# Replacements in a minibinder against a TerD domain-containing protein

The target was a TerD domain-containing protein from Vannella robusta, possibly a single domain of it.

Target sequence: MGHGFCLFSLLLQHKMPINLKKGGINLTKLQDSRGVGLSQIYIGLGWDMAPGNGNIDLDACIAGLGANDKLLADEWFVFYNNLTSPDRVSIVHNGDNKTGQGDGDDESINIDLTKIPPQVVKLLVIISMHDAQGKNFTQVQNAFFRIVDANTKQETHRLDLSAGQGGTTECLIFAEIVRDQGGWSIKPVCFSIPTLGALLGNLQG

Starting 70-residue binder: QYTLEEYIEIYEEFKEELDEKLEEAEKEKEENGEPPLTPQEIYDIYEELYNEYRKKYGKNFLLDLLMRFK

A model of the two together, with the target as the first chain:
Amino acid sequence: MGHGFCLFSLLLQHKMPINLKKGGINLTKLQDSRGVGLSQIYIGLGWDMAPGNGNIDLDACIAGLGANDKLLADEWFVFYNNLTSPDRVSIVHNGDNKTGQGDGDDESINIDLTKIPPQVVKLLVIISMHDAQGKNFTQVQNAFFRIVDANTKQETHRLDLSAGQGGTTECLIFAEIVRDQGGWSIKPVCFSIPTLGALLGNLQG
Amino acid sequence: QYTLEEYIEIYEEFKEELDEKLEEAEKEKEENGEPPLTPQEIYDIYEELYNEYRKKYGKNFLLDLLMRFK
């Protein structure tokens, strides 16, 4: 038995997803094993509630921002009540967990990175607590989001939250997906905000 | 400023007018032998109409309505 495996070689050999927490705050390219930028991706979100906390659902949201870090239009905020970006193709929220991915995702969003209009330079990946009823992220366990290359079905990136991460808030920015040298990159953010309304008030504008 | 019913009417007016403008643009493409609208062209049409409605009804007219439904 050797200790000759390095983590990087193991990841490449078995096509394991990049753990965004281990990458720190650095940008990680959205690309396949050949270094080609991903085109169609699937973002999956899953979570559990701590025992005794019932059935509060988290909602996956995407905010499409321009260079000024503001929404380009209200419908660039894609969520349960606005399922499609204004260009009708680049960002599509699937509404429920019946996407056929089979990996325990509770919410999912499909993105065609190649079709996003150039005025959109950043996507925020957001989770928000629907109908919190006094609950917050202290009652959430095993929360994660993941990126899957929709063409190969390989999970390329994953972010697992610590139990209760986000604290006493109802809204969390998981990550930023940003244009980077002709392609797209992602970095973890894990920034908590009291409510979705507070976040949207900051983004409009 | 507007009642819920008025916001719904504004939203339906916006979406109906957007659909009409997109249909007209697609028909023009077809008549000229051009490819269908690209996502950028769809967004350009959307953005122009959205800005007209934003000026008329206020900068939060769609998102405020969309956030009222749970």

All structures and binding outcomes below were computed, and none was measured experimentally.

## F14Y

F14, in binder helix 1, made only marginal contact with target E75. The predicted result of F14Y was that binding deteriorated, and the starting sequence remained the working design. The mutant could not be placed reliably on the target. The added hydroxyl may have been poorly accommodated, but so faint an original contact did not explain the loss.

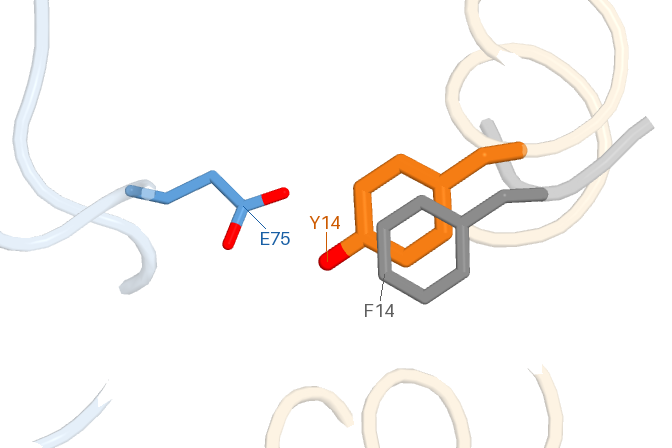
F14Y beside target E75, with the old side chain in gray, the new one in orange and target residues in blue. Here and below, any dashes link polar atoms that lie close in one sampled model; the text counts only contacts that most of the models share.

## N60G

N60, in the loop before binder helix 3, hydrogen-bonded to target Q204. In the N60G mutant, the modelled association was far stronger than in the working design, and the replacement was carried forward.

G60 only grazed target D74 and Q204, and binder P39 lost its contact with target K115, but binder F61 gained a backbone hydrogen bond to D74. Glycine allows backbone angles that are difficult for other residues, and it may have let the start of helix 3 settle against the D74 carboxylate.

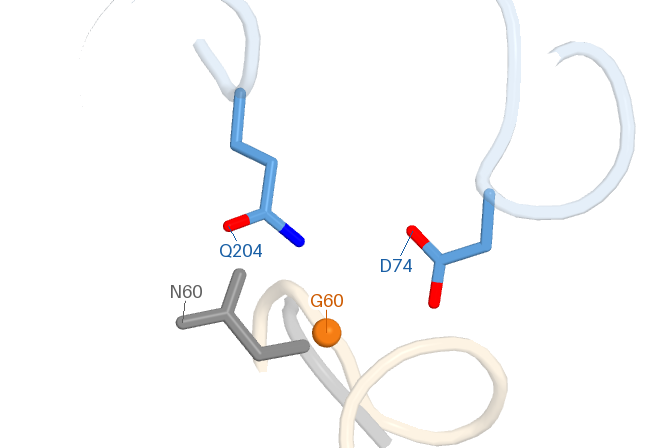
N60G with target D74 and Q204.

## I42V

I42, in binder helix 2, rested against target D87 and R88. Much weaker binding was computed for I42V, and isoleucine was retained. Valine reached the same residues, so the contacts did not account for the size of the drop. Being one carbon smaller, it may have filled the space beside this target loop less completely.

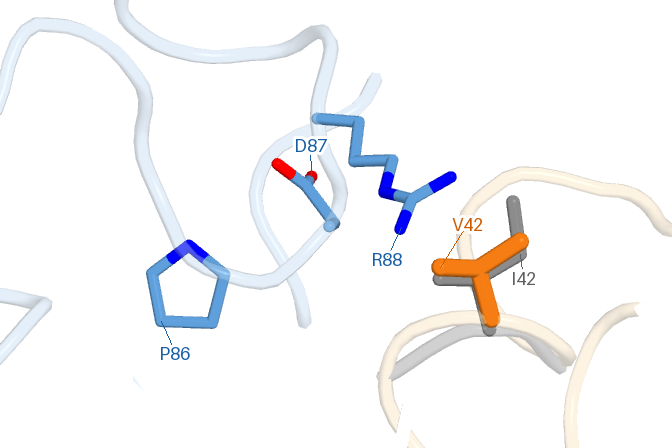
I42V with target P86, D87 and R88.

## F61A

F61, at the start of binder helix 3, formed a backbone hydrogen bond to target D74. The prediction was that adopting F61A would leave the target held far more weakly, so the working design was unchanged.

No dependable binding arrangement emerged. Alanine can make the same backbone bond, which suggested that the ring had another role, perhaps bracing helix 3 against the rest of the binder.

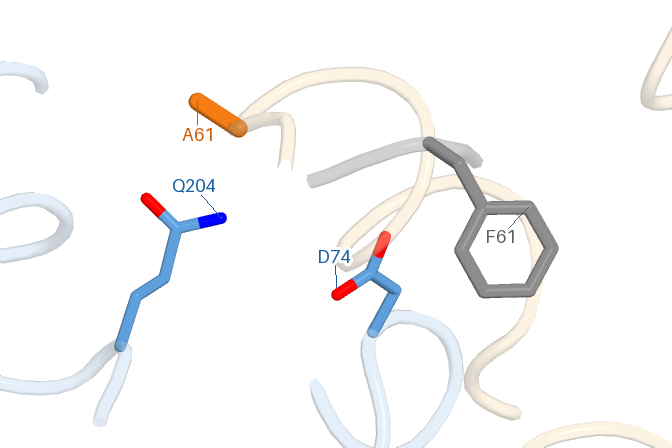
F61A laid onto the earlier design's pose, with target D74 and Q204.

## M67L

M67, in binder helix 3, lay against the hydrophobic target residues F79, L196 and L200. After M67L, the binder was predicted to hold the target more tightly, and this mutant became the working design.

Leucine kept the contacts with F79 and L200 but not with L196. It is as nonpolar as methionine yet less flexible, and it favors helices, so it may have occupied the patch at a lower cost in ordering.

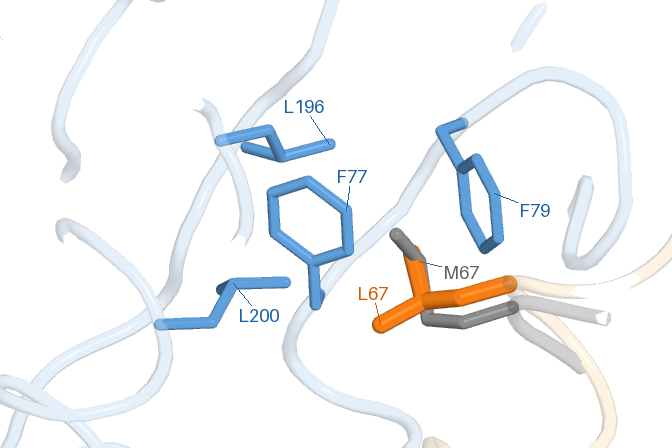
M67L with target F77, F79, L196 and L200.

## L66H

L66, in binder helix 3, contacted target F79 and made a backbone hydrogen bond to target N81. For L66H, the model indicated that binding worsened, and leucine stayed.

Histidine preserved those interactions, touched target N82, and added hydrogen bonds to target E75 and the N81 backbone. Binder R54 also bonded to the backbone of target Q204. These gains may not have repaid the cost of stripping water from a polar imidazole and setting it against F79.

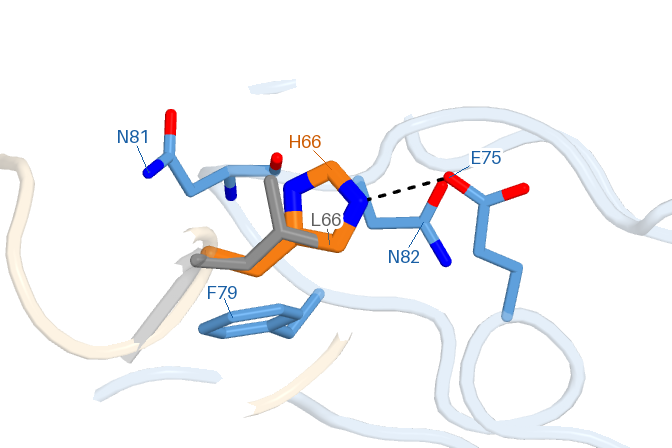
L66H with target E75, F79, N81 and N82.

## L62I

L62, in binder helix 3, lay against target D74 and E75 and bonded to D74 through its backbone. The L62I mutant was expected to bind about as strongly as the working design and was not adopted. Isoleucine reproduced these contacts, suggesting that either isomer supplied enough nonpolar bulk without disturbing the backbone bond.

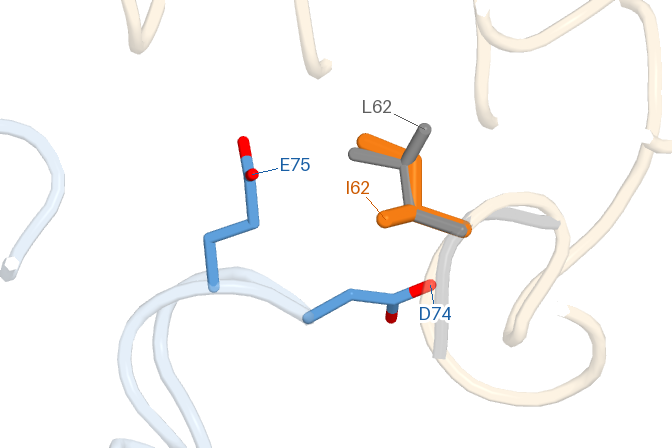
L62I with target D74 and E75.

## K15V

K15, in binder helix 1, formed a salt bridge with target E75. The computation gave much weaker binding for K15V, and lysine was kept.

The position of this mutant on the target was uncertain. Short, uncharged valine cannot pair with a glutamate, and its branched side chain is less suited to a helix. Loss of the positive partner for E75 was the simplest explanation.

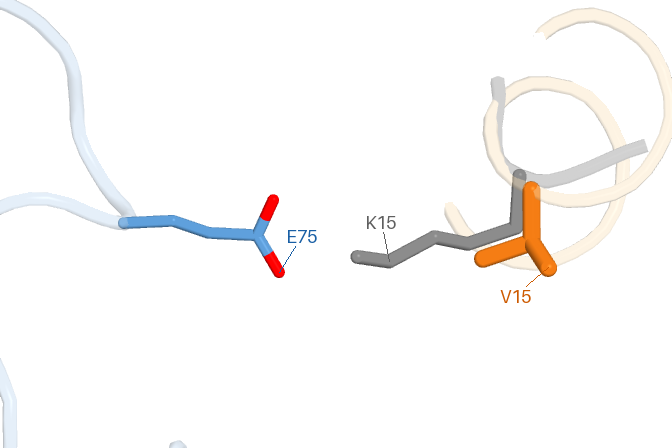
K15V laid onto the earlier design's pose, with target E75.

## P39D

In the working design, P39 sat near the start of binder helix 2, touching target D87, V89 and K115. Were P39D adopted, the predicted hold on the target would be far weaker, so the replacement was dropped.

The model found no trustworthy placement for the mutant. Aspartate would bring a negative charge close to D87 and remove the nonpolar ring that met V89. These costs probably outweighed any attraction to K115.

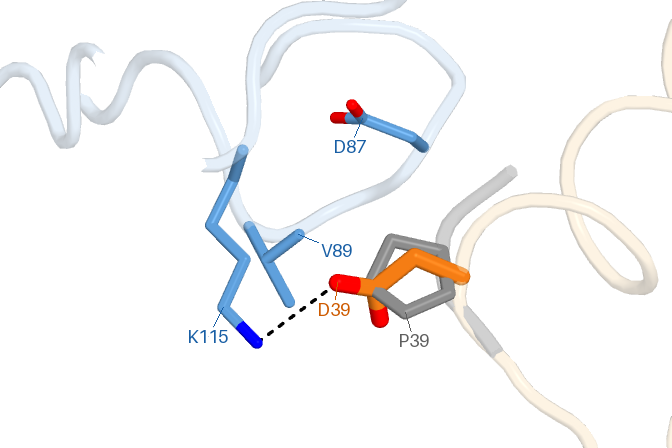
P39D with target D87, V89 and K115.

## L63I

L63, in binder helix 3, made a backbone hydrogen bond to target D74 and nestled against D74, F77 and L200. After L63I, the modelled grip was looser than that of the working design, which was retained.

Isoleucine kept the same partners, and binder L67 gained contact with target L196, so no missing interaction explained the decline. Branching closer to the backbone may have fitted the surface of F77 and L200 less well.

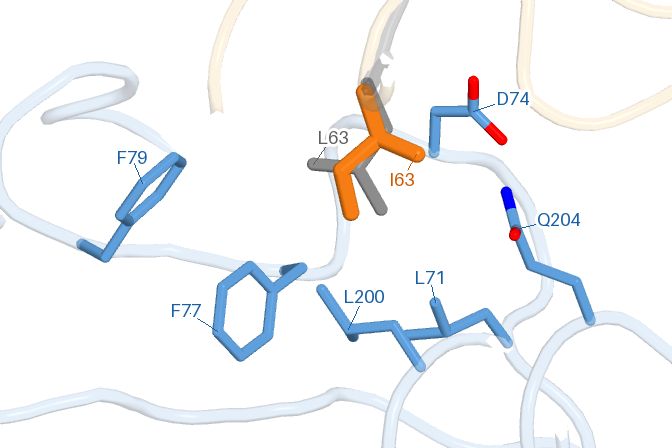
L63I with target L71, D74, F77, F79, L200 and Q204.

## Y43W

Y43, in binder helix 2, hydrogen-bonded to target W76 and contacted W76, P86, D87, P117 and Q119. The predicted effect of Y43W was that binding improved, and the replacement joined N60G and M67L in the working design.

Tryptophan gave up the hydrogen bond and the contacts with D87 and Q119. It stayed against W76, P86 and P117 and newly reached target L72 and A73. The broader indole probably covered this largely nonpolar pocket well enough to outweigh the lost bond.

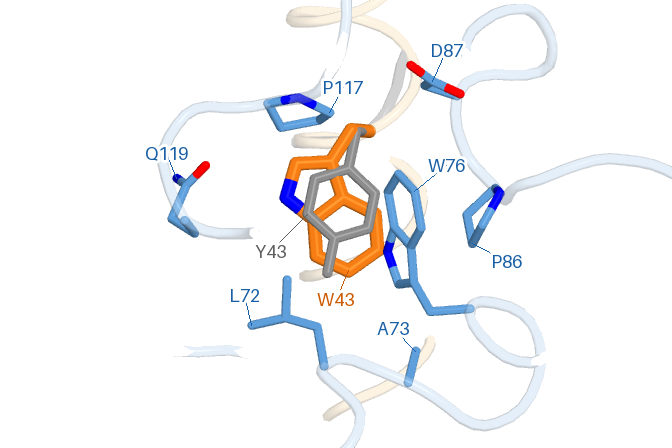
Y43W with target L72, A73, W76, P86, D87, P117 and Q119.

## Q40Y

Q40, in binder helix 2, by now only brushed target P117, P118 and Q119. In the Q40Y mutant, the computed association was about as strong as in the working design, and glutamine remained.

Tyrosine lay against P117 and P118. Aromatic rings often pair well with proline, but this contact may have been too peripheral to matter.

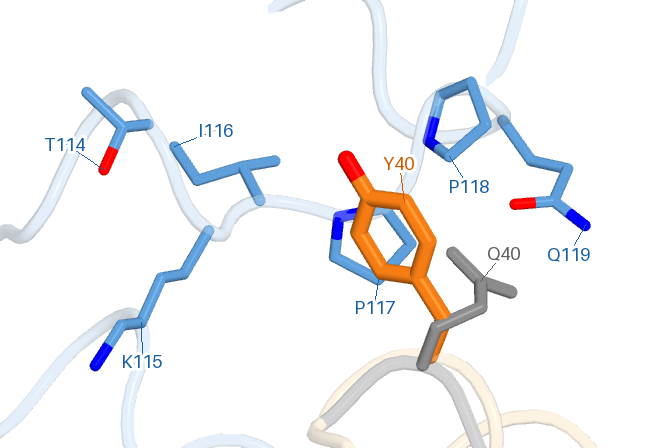
Q40Y with target K115, P117, P118 and Q119.

## W43R

Binder W43 occupied the pocket lined by target L72, A73, W76, P86 and P117. Far weaker binding was calculated for W43R, and tryptophan was kept.

The mutant had no convincing bound arrangement. Arginine is large, but it would put a flexible, charged group among mostly nonpolar residues. Together with the tyrosine and tryptophan results, this suggested that the pocket favored a broad aromatic surface over size alone.

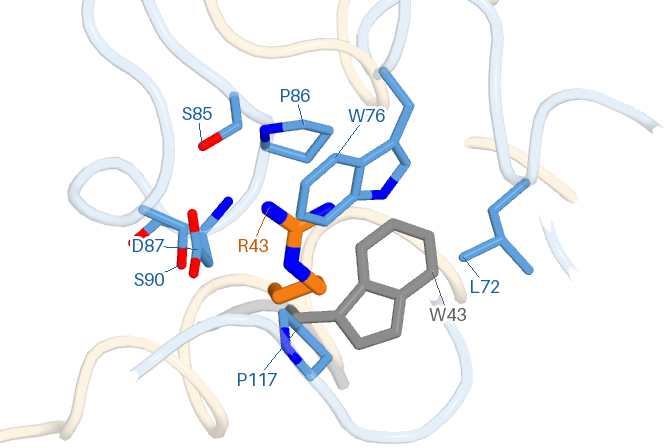
W43R laid onto the earlier design's pose, with target L72, W76, P86, D87 and P117.

## L66Y

Binder L66 now touched target F79 and N81 and retained its backbone bond to N81. With L66Y in place, the target was expected to be held about equally tightly, and the working design stayed as it was.

Tyrosine kept those interactions, added contacts with target E75 and N82, and hydrogen-bonded to E75. Histidine had also bonded to E75, so that bond brought no net predicted gain in either mutant. The less polar tyrosine ring may have substituted better for leucine against F79, although the two were tested in different backgrounds.

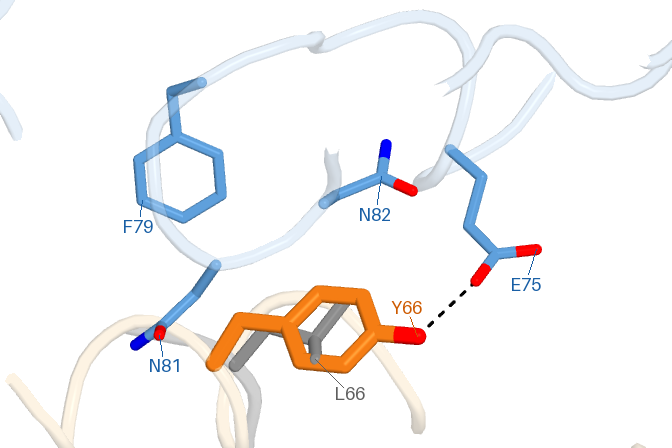
L66Y with target E75, F79, N81 and N82.

## L62I in the W43 background

L62I was tested again, now with W43 present. Binder L62 still contacted target D74 and E75 and bonded to D74 through its backbone. After the replacement, the binder was predicted to hold on about as tightly as the working design, and leucine was retained. The contacts were again unchanged, consistent with a position that tolerated either shape.

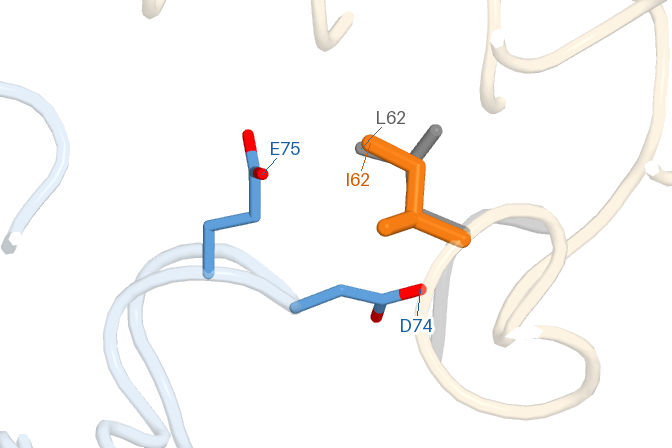
L62I with target D74 and E75.

## L67K

L67, in binder helix 3, rested against target F79 and L200. The modelled consequence of L67K was that binding deteriorated sharply, and the replacement was discarded.

The mutant could not be positioned with confidence. Methionine and leucine had both offered nonpolar surface here, whereas lysine would probably have pressed a charge against the hydrophobic patch or turned away and left it uncovered.

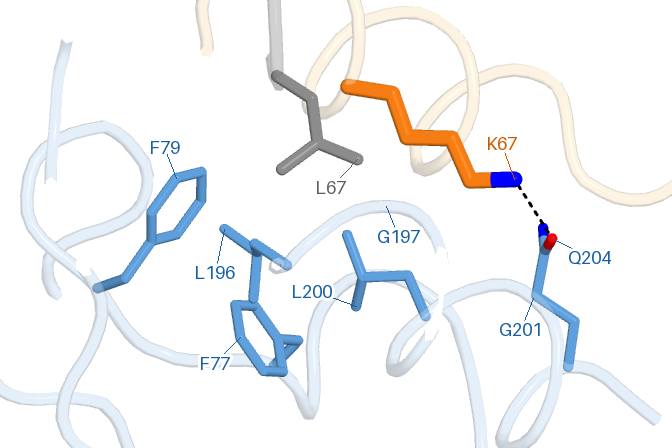
L67K with target F77, F79, L196 and L200.

## The resulting design and what the predictions favored

The best design carried Y43W, N60G and M67L. It had a confidently modelled interface and was predicted to bind far better than the starting binder.

Final binder sequence: QYTLEEYIEIYEEFKEELDEKLEEAEKEKEENGEPPLTPQEIWDIYEELYNEYRKKYGKGFLLDLLLRFK

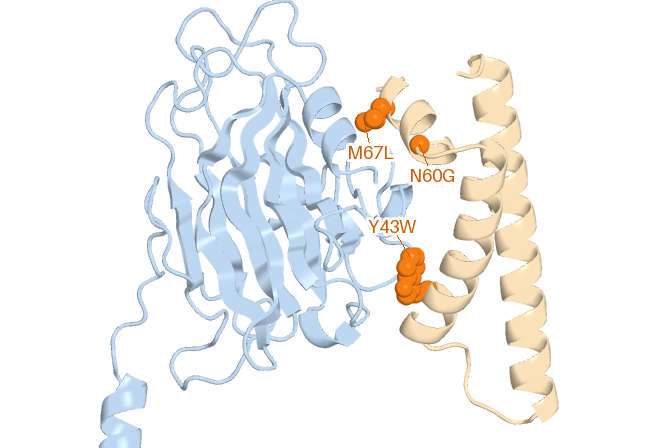
The final complex, with the target in pale blue, the binder in pale orange and the side chains that differ from the start as orange spheres.

The predictions favored nonpolar side chains at two target surfaces. The pocket around target W76, P86 and P117 preferred tryptophan at binder position 43, with proline at 39 and isoleucine at 42 against the adjoining D87 loop. The patch of target F77, F79 and L200 preferred leucine at binder positions 63 and 67, and accepted leucine or tyrosine at 66.

The modelled polar contacts centered on target D74 and E75. D74 bonded to the backbone of binder residues 61 to 63, an arrangement favored with glycine at 60 and phenylalanine at 61, while E75 called for the positive charge of binder K15. Binder Y46 and Y50 hydrogen-bonded to E75 and D74, respectively. Salt bridges joined binder D19 to target R88 and binder K70 to target D57 and D59, although none of these last four binder positions was varied.

Binder positions 40 and 62 tolerated the replacements tried. The predictions argued against charged residues at 39, 43 and 67, smaller side chains at 15, 42 and 61, isoleucine at 63, tyrosine at 14 and histidine at 66. Overall, they favored close nonpolar fit and a preserved K15 salt bridge over additional side-chain hydrogen bonds.